Side-chain substitutions in an antibody Fv directed at DsrE

The site examined on the sulfur reduction protein DsrE, from Pseudomonadota, poses a mixed chemical problem. Nonpolar side chains lie among acidic and basic ones across helices, strands and loops, and a binder must cover the former without leaving buried polar groups unpaired. All structures and changes in binding described here came from a computational model that assessed predicted interfaces, and none was measured.

Target sequence: MRLCLLINPTDHWQHAVKYAHQLAMATEDKHQLIGVFFYGTAANIITDSQEQSKWQSLAKTPLYICRTMMDDFKLSDESLEQAFTVIGMAPWIGLMEQADRIVEII

Starting Fv: VH: QVQLVQSGAEVKKPGSSVKVSCKASGGSFINSATSWVRQAPGQGLEWMGGIIPLFGAINYAQKFQGRVTITADESTSTAYMELSSLRSEDTAVYYCARTRPRKYFQGFPYWGRGTLVTVSS VL: DIQMTQSPSTLSASVGDRVTITCRASEGIYSELAWYQQKPGKAPKLLIYKASYLQSGVPSRFSGSRSGTEFTLTISSLQPDDFATYYCQQSVDLPFTFGGGTKVEIK

Predicted complex (target, then binder):
């Protein structure tokens, strides 16, 4: 099953991101993870090097940060680890459309 | 070692179609993106579109939407690009290029040698 | 579309020179930029990805840097093998546009 993890927090972004990491670790070998998509305030992972380091252990899973959220929040990618890719809405939607299921983590 | 072998040069008349193949050996075909990039004589590089075979994800540059079709055959590890309604300005070298597995947006370390397509009446 | 403007379009240099090529994006692309080298009759060769990461097998005299929307490819000491045309490409949004190229010629 092709899965997309969409992280779109409604409260503290750190809680949603930490939960999503546990879920990705549990599912990476069982399903085809198209990617983990950091949307909304989850884009703030760019400011947390410790959390980024935890996500780098997911060797099979692409990690995407929404360009629109980075623009809107005026975030700098100066501290962003190589494992993360910033992409715009068009390639973002194109990838998500290929998923059999989108799991939104709020 | 990844190698990309493209089909041979073609001469086409205006209004016809061309289909260029790109056979991959080595590496993971299904987990890598394949893009098509063309270069007119004396000009720069132009991205046309690409495919990620694992997902069947296909993207085209808007300029080519409606004229270009990109496909992949997993059983032969071959990507294809078909360009229809050819015009003289479509005369170019057509390259296939591939990413590392799962690094779809971090550039193309692997390139075919190019296929010259000449469109003349 | 995101326009990538390269400068200069042509430069003349001697072996041993420090060469700097620039590429400016028409909008913010973060670090999602690659540099390629192309010699006549050959396919492009990836040099740099993610603005500053050196591709495996590329000599360390090549480096990439970024300031805002301006990206720089530097060759610290030009070698005979480095006379070629250089292109940048952004990968943040469709279409993944290339710059117009910079031809490095022998002086």
């Amino acid at each position: 099953m092709r899965l997309c993890l969409l992280i779109n927090p409604t409260d503290h972004w750190q809680h949603a991101v930490k939960y999503a990491h546990q879920l990705a670790m549990a599912t990476e070998d069982k399903h085809q993870l198209i990617g983990v998509f950091f949307y909304g305030t989850a884009a703030n992972i760019i400011t947390d090097s410790q959390e980024q380091s935890k996500w780098q252990s997911l060797a099979k899973t692409p990690l995407y940060i929404c360009r629109t959220m980075m623009d809107d929040f005026k975030l700098s990618d100066e501290s962003l680890e190589q494992a993360f890719t910033v992409i715009g809405m068009a390639p973002w939607i194109g990838l998500m459309e290929q998923a059999d299921r989108i799991v939104e983590i709020i | 070692q990844v190698q990309l072998v493209q089909s041979g040069a073609e001469v086409k008349k205006p209004g016809s179609s061309v289909k260029v193949s790109c056979k991959a050996s080595g590496g993971s075909f299904i987990n890598s993106a394949t893009s098509w990039v063309r270069q007119a004589p004396g000009q720069g590089l132009e991205w046309m579109g690409g495919i990620i075979p694992l997902f069947g994800a296909i993207n085209y540059a808007q300029k080519f939407q409606g004229r270009v079709t990109i496909t992949a055959d997993e059983s032969t590890s071959t990507a294809y690009m078909e360009l229809s309604s050819l015009r003289s300005e479509d005369t170019a070298v057509y390259y296939c290029a591939r990413t590392r597995p799962r690094k779809y947006f971090q550039g193309f370390p692997y390139w075919g040698r190019g296929t010259l397509v000449t469109v003349s009446s | 579309d995101i326009q990538m403007t390269q400068s200069p379009s042509t430069l003349s240099a001697s072996v041993g020179d420090r060469v700097t090529i620039t590429c400016r994006a028409s909008e913010g692309i973060y670090s999602e930029l690659a540099w390629y080298q192309q010699k006549p009759g050959k396919a492009p060769k990836l040099l740099i990805y993610k603005a500053s990461y050196l591709q495996s097998g590329v000599p360390s005299r090549f480096s990439g840097s970024r300031s805002g929307t301006e990206f720089t490819l530097t060759i610290s000491s030009l070698q005979p093998d480095d006379f070629a045309t250089y292109y940048c490409q952004q990968s943040v949004d469709l279409p993944f546009t290339f710059g117009g190229g910079t031809k490095v010629e022998i002086k």

Binder residues are marked HC (heavy chain) or LC (light chain), and unmarked residues belong to the target. Numbering runs sequentially along each chain. Each mutant was made from and compared with the reference, the best design up to that point.

The first mutant combined LC Y30L and LC E32M in CDR-L1. The tyrosine had lain against R67, M70, D77 and V86 and hydrogen-bonded to D71, while the glutamate had contacted T85 and bonded to the V86 backbone. The modelled interaction got weaker. Leucine kept part of the packing and methionine only grazed the strand. Neither retained its predecessor's hydrogen bonds, which probably contributed.

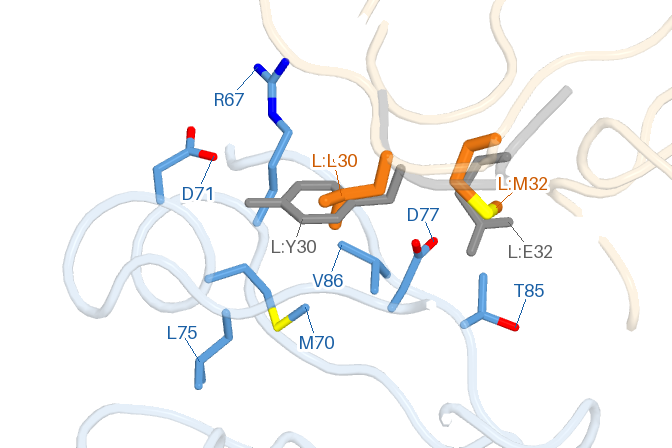
LC Y30L and LC E32M near D71 and V86, with old side chains gray, new ones orange and target residues blue. In every panel, a dashed line is a polar contact in that particular model; the discussion ignores those that don't recur across predictions.

HC F105L was paired with LC D93W. The CDR-H3 phenylalanine had rested on Y64, T85, I87, P91 and L95, and the CDR-L3 aspartate had formed a salt bridge with R67. By the model, this mutant was far less likely to bind. No reliable complex emerged. Reduced coverage of a nonpolar patch, or bulk replacing a charge, could each have been responsible.

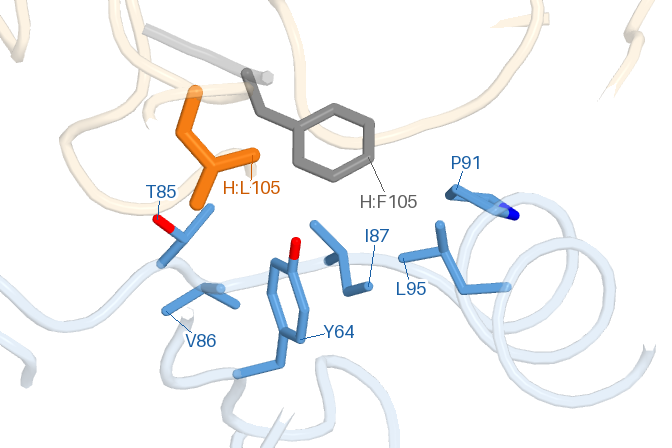
HC F105L overlaid on the reference complex near Y64, I87, P91 and L95.

HC L54F, in CDR-H2, and LC Y49I, in the framework, replaced a leucine touching Q32 and a tyrosine hydrogen-bonded to Q82. The predicted effect was neutral, and the reference stood. Neither new residue engaged the target appreciably, but LC K50 gained a bond to the Q82 backbone, perhaps compensating.

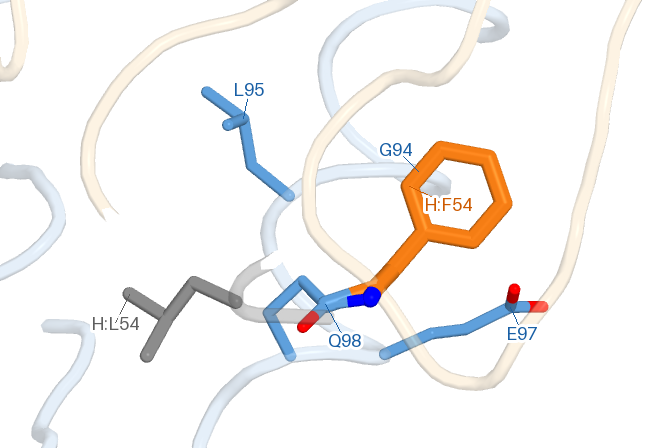
HC L54F near L95 and Q98, with the reference binder overlaid on the new pose.

LC E32W alone replaced the glutamate that contacted T85 and bonded to the V86 backbone. The predicted effect was negative. Tryptophan covered F84, T85 and V86, but the V86 bond disappeared, as did one from LC K50 to the F84 backbone. Extra surface apparently could not replace polar pairing along this strand.

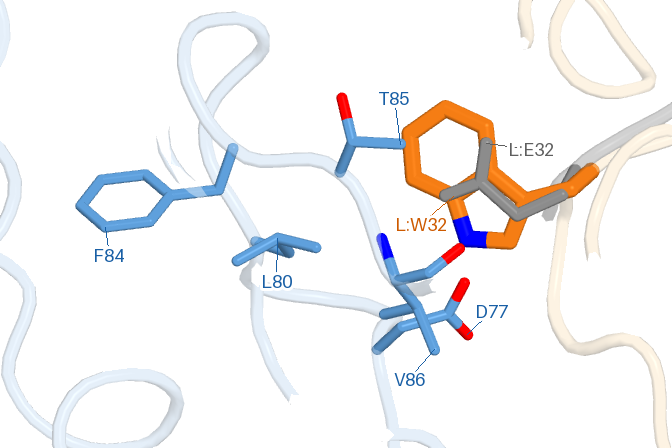
LC E32W beside F84, T85 and V86.

HC R102H was tested with LC V92D. The CDR-H3 arginine had bonded to the K60 backbone, and the CDR-L3 valine had nestled against R67, V86 and I87, with a main-chain hydrogen bond to G88. The modelled interaction became much weaker. The model could not place the mutant with confidence. Burying a carboxylate beside V86 and I87 was plausibly costly, although histidine's shorter reach may also have mattered.

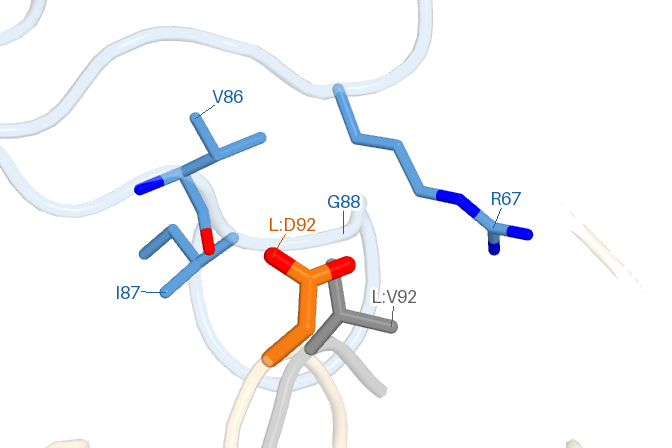
LC V92D overlaid on the reference complex near R67, V86, I87 and G88.

HC F55E and LC L94K put charges in place of a CDR-H2 phenylalanine, which touched I34 and Q98 and bonded through its backbone to R2, and a CDR-L3 leucine lying on A90 and P91. The mutant was about as likely to bind, by the model, and was not retained. Glutamate only brushed Q98, and lysine kept contact with A90. New bonds from HC N31 to Q32 and from HC R102 to the L33 backbone may have offset the losses.

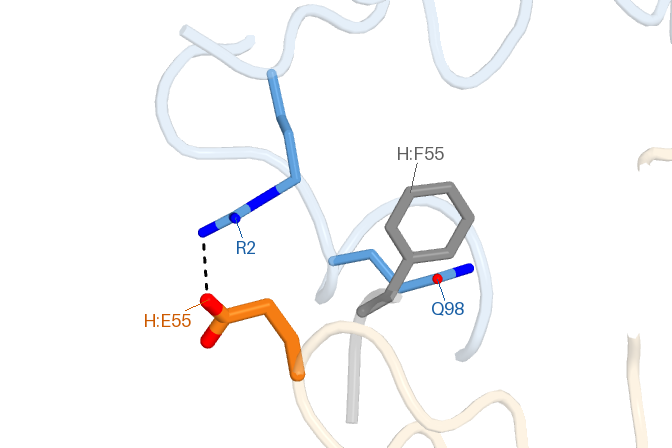
HC F55E near R2 and Q98, with the reference binder overlaid on the new pose.

LC D93E lengthened the acidic side chain paired with R67. The modelled interaction got stronger, and this mutant became the reference. Glutamate preserved the salt bridge, touched G88 and hydrogen-bonded to the backbone of M89 and A90. The added methylene probably brought the carboxylate within reach of the main chain there.

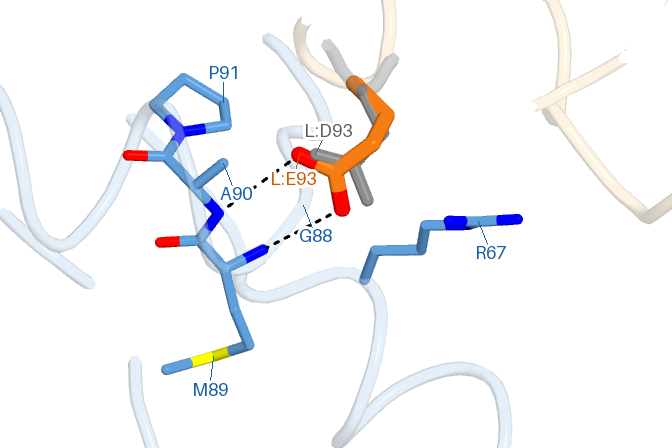
LC D93E with R67, G88, M89 and A90.

LC Y30F and LC E93T removed the hydroxyl of the tyrosine bonded to D71 and the carboxylate engaging R67, M89 and A90. The predicted effect was strongly negative. Phenylalanine packed much as tyrosine had but made no bonds to D71, while threonine hardly reached the target. The lost polar contacts were the likely cause, though the shares could not be separated.

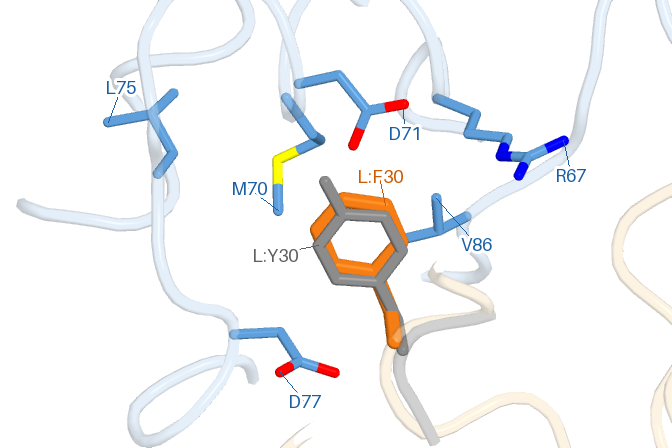
LC Y30F among R67, M70, D71, D77 and V86.

HC Y104D accompanied LC S31V. The CDR-H3 tyrosine had only skimmed Y64, whereas the CDR-L1 serine had bonded to D77 through both side chain and backbone. The model rated this mutant far less likely to bind. Valine lost those bonds, and aspartate lay loosely near Q82, A83 and T85. Depriving D77 of a hydroxyl partner may explain part of the decline.

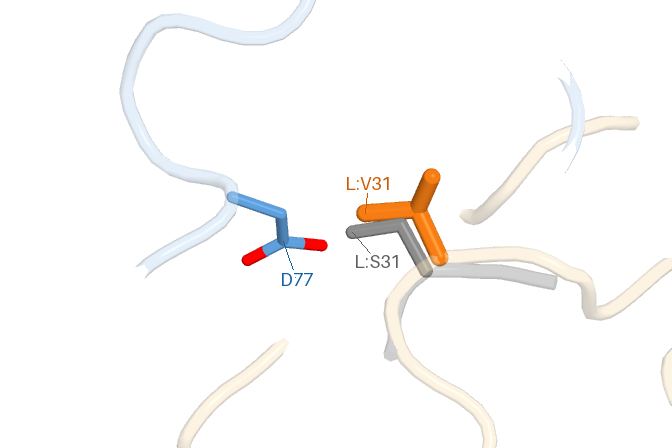
LC S31V next to D77.

HC Y104R and LC L94K placed positive charges at the tyrosine near Y64 and the leucine resting on P91. The modelled interaction weakened sharply. No dependable pose was obtained. Because LC L94K had been tolerated in another combination, the arginine was the more likely cause, but this was not tested alone.

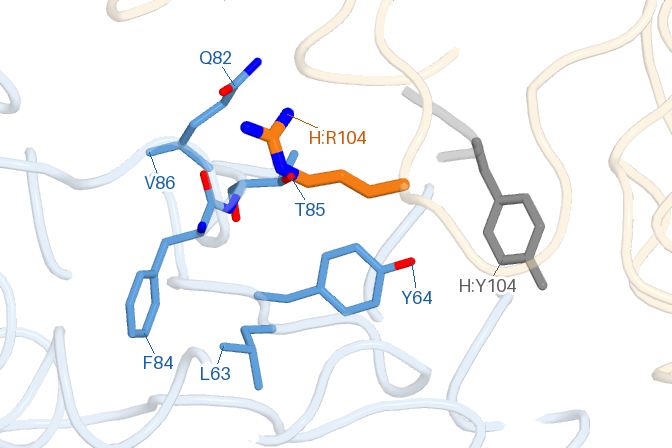
HC Y104R overlaid on the reference complex near Y64, Q82, F84 and T85.

LC S31R and LC E32R replaced the serine bonded to D77 and the glutamate bonded to the V86 backbone. A large negative effect was predicted. LC R31 reached D77 and E78 without forming a salt bridge, and LC R32 lost the V86 bond. LC K50 also released F84, suggesting that added bulk and positive charge disturbed the neighbouring contacts.

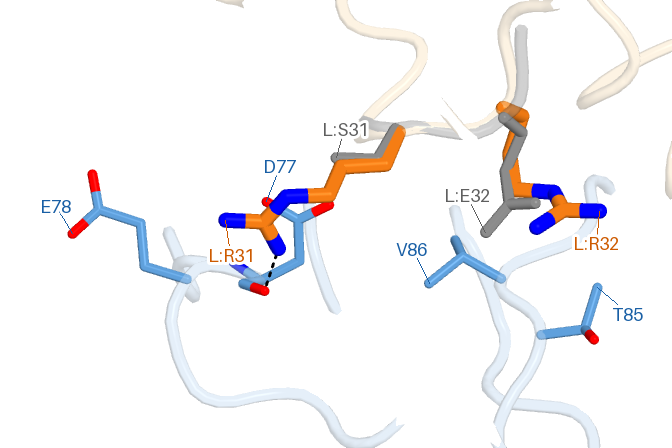
LC S31R and LC E32R near D77, E78, T85 and V86.

HC F55R alone replaced the ring that, in this reference, contacted R2, I34, L95 and Q98. The modelled interaction was essentially unchanged, so the reference was kept. Arginine formed a salt bridge with D100 and bonded to Q98. These gains seemed to be balanced by lost nonpolar packing and loss of the salt bridge between LC E93 and R67.

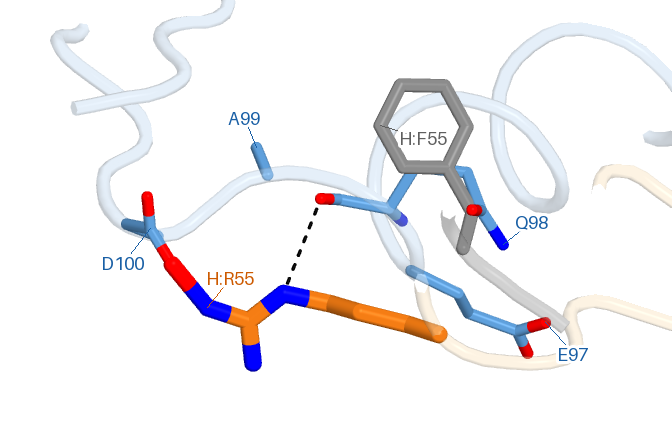
HC F55R near Q98 and D100, with the reference binder overlaid on the new pose.

Another mutant combined HC L54I, HC F55R, LC Q55E and LC L94F. HC L54 had touched Q32, HC F55 the patch around I34 and L95, and LC L94 only P91; LC Q55, in CDR-L2, had no stable contact. The mutant was more likely to bind, by the model, and all four substitutions were carried forward. LC F94 covered A90 and P91, and HC R55 paired with D100 despite lying near the like-charged R2. HC I54 and LC E55 made no lasting contact, and LC E93 lost its bonds to R67 and A90. Broader nonpolar coverage may have helped, but no single substitution could be credited.

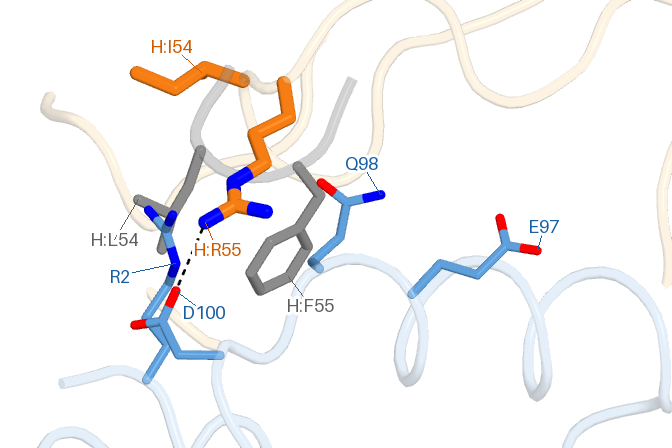
HC F55R and HC L54I near R2, Q98 and D100, with the preceding reference overlaid on the new pose.

HC P53V, HC R102P, HC Y104H and LC Y30E were introduced together. The CDR-H2 proline had no regular contact, HC R102 lay against K60 and P62, HC Y104 now touched L95, and LC Y30 still bonded to D71. The predicted effect was severely negative. The complex could not be modelled reliably. Moving prolines may have reshaped the loops, and glutamate would probably have been repelled by D71 and D77.

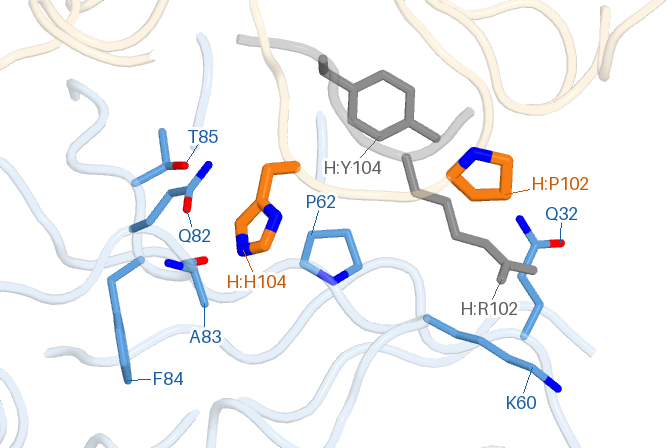
HC R102P and HC Y104H overlaid on the reference complex near K60, P62, Q82 and T85.

HC I52V, HC R55Y, HC Y104N and LC Y30I altered the CDR-H2 isoleucine and CDR-H3 tyrosine touching L95, the arginine paired with D100, and the tyrosine bonded to D71. The modelled interaction got far weaker. Valine and asparagine left L95, and HC Y55 lay on I34, L95 and Q98 without the salt bridge. LC I30 lost R67 and D71, while LC S31 lost its backbone bond to D77. A loosened CDR-L1 was one plausible cause among several.

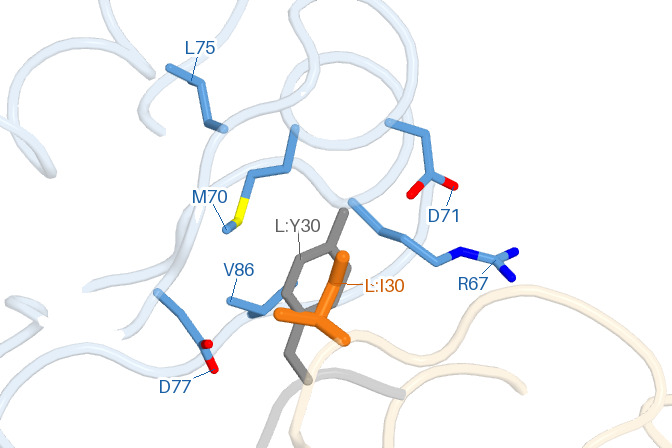
LC Y30I near R67, M70, D71, D77 and V86.

HC I58T and LC Y49L replaced a CDR-H2 isoleucine that scarcely met G94 and the framework tyrosine bonded to Q82. The predicted effect was positive, and both were retained. Neither new residue contacted the target consistently, but HC G56 gained a backbone bond to Q98 and HC R55 no longer sat close to R2. A small shift of CDR-H2 may have been responsible, as direct contacts did not explain the gain.

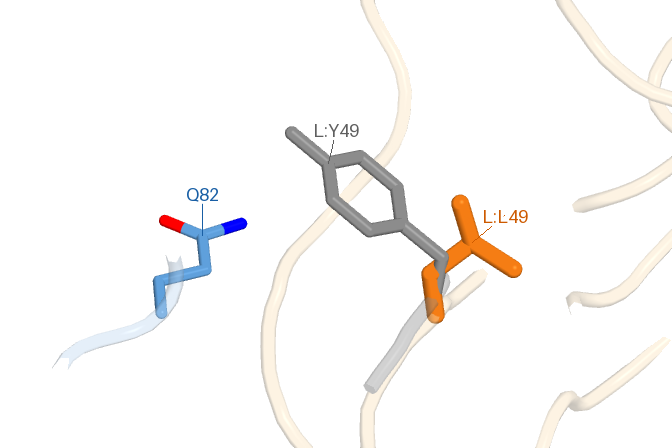
LC Y49L near Q82.

This mutant was the best overall and, by the model, far more likely to bind than the starting Fv, with a confidently predicted interface. It carried HC L54I, F55R and I58T, and LC Y49L, Q55E, D93E and L94F.

Final Fv: VH: QVQLVQSGAEVKKPGSSVKVSCKASGGSFINSATSWVRQAPGQGLEWMGGIIPIRGATNYAQKFQGRVTITADESTSTAYMELSSLRSEDTAVYYCARTRPRKYFQGFPYWGRGTLVTVSS VL: DIQMTQSPSTLSASVGDRVTITCRASEGIYSELAWYQQKPGKAPKLLILKASYLESGVPSRFSGSRSGTEFTLTISSLQPDDFATYYCQQSVEFPFTFGGGTKVEIK

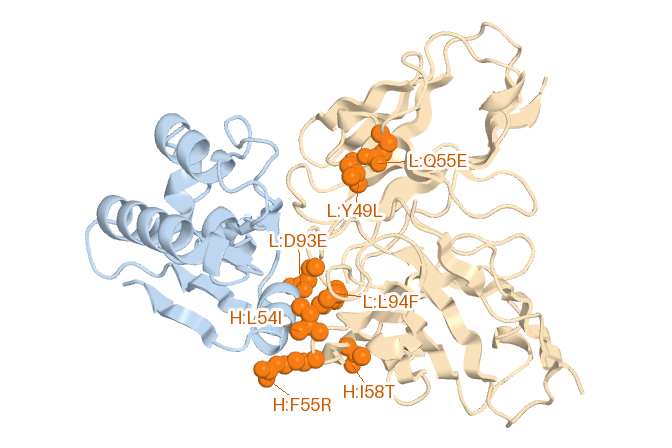
The final complex, with the target pale blue, the binder pale orange and side chains differing from the start shown as orange spheres.

The predictions favored a polar CDR-L1: tyrosine at LC 30 for packing and bonding to D71, serine at LC 31 for D77, and glutamate at LC 32 for the V86 backbone. Salt bridges from LC E27 to R67 and LC R66 to D77 accompanied these but were not tested. The best design covered the nonpolar surface from V86 to L95 with valine at LC 92 and aromatic rings at HC 104, HC 105 and LC 94. Glutamate was preferred to aspartate at LC 93, although its early polar contacts did not persist. HC 54, HC 55 and LC 49 were more permissive, and arginine at HC 55 reached D100 with no predicted gain by itself.

The model disfavored mutants that removed the CDR-L1 hydrogen bonds, put charge at LC 92 or HC 104, or replaced HC R102 or HC F105. Apart from LC E32W, these substitutions came in combinations, so their individual costs remained uncertain.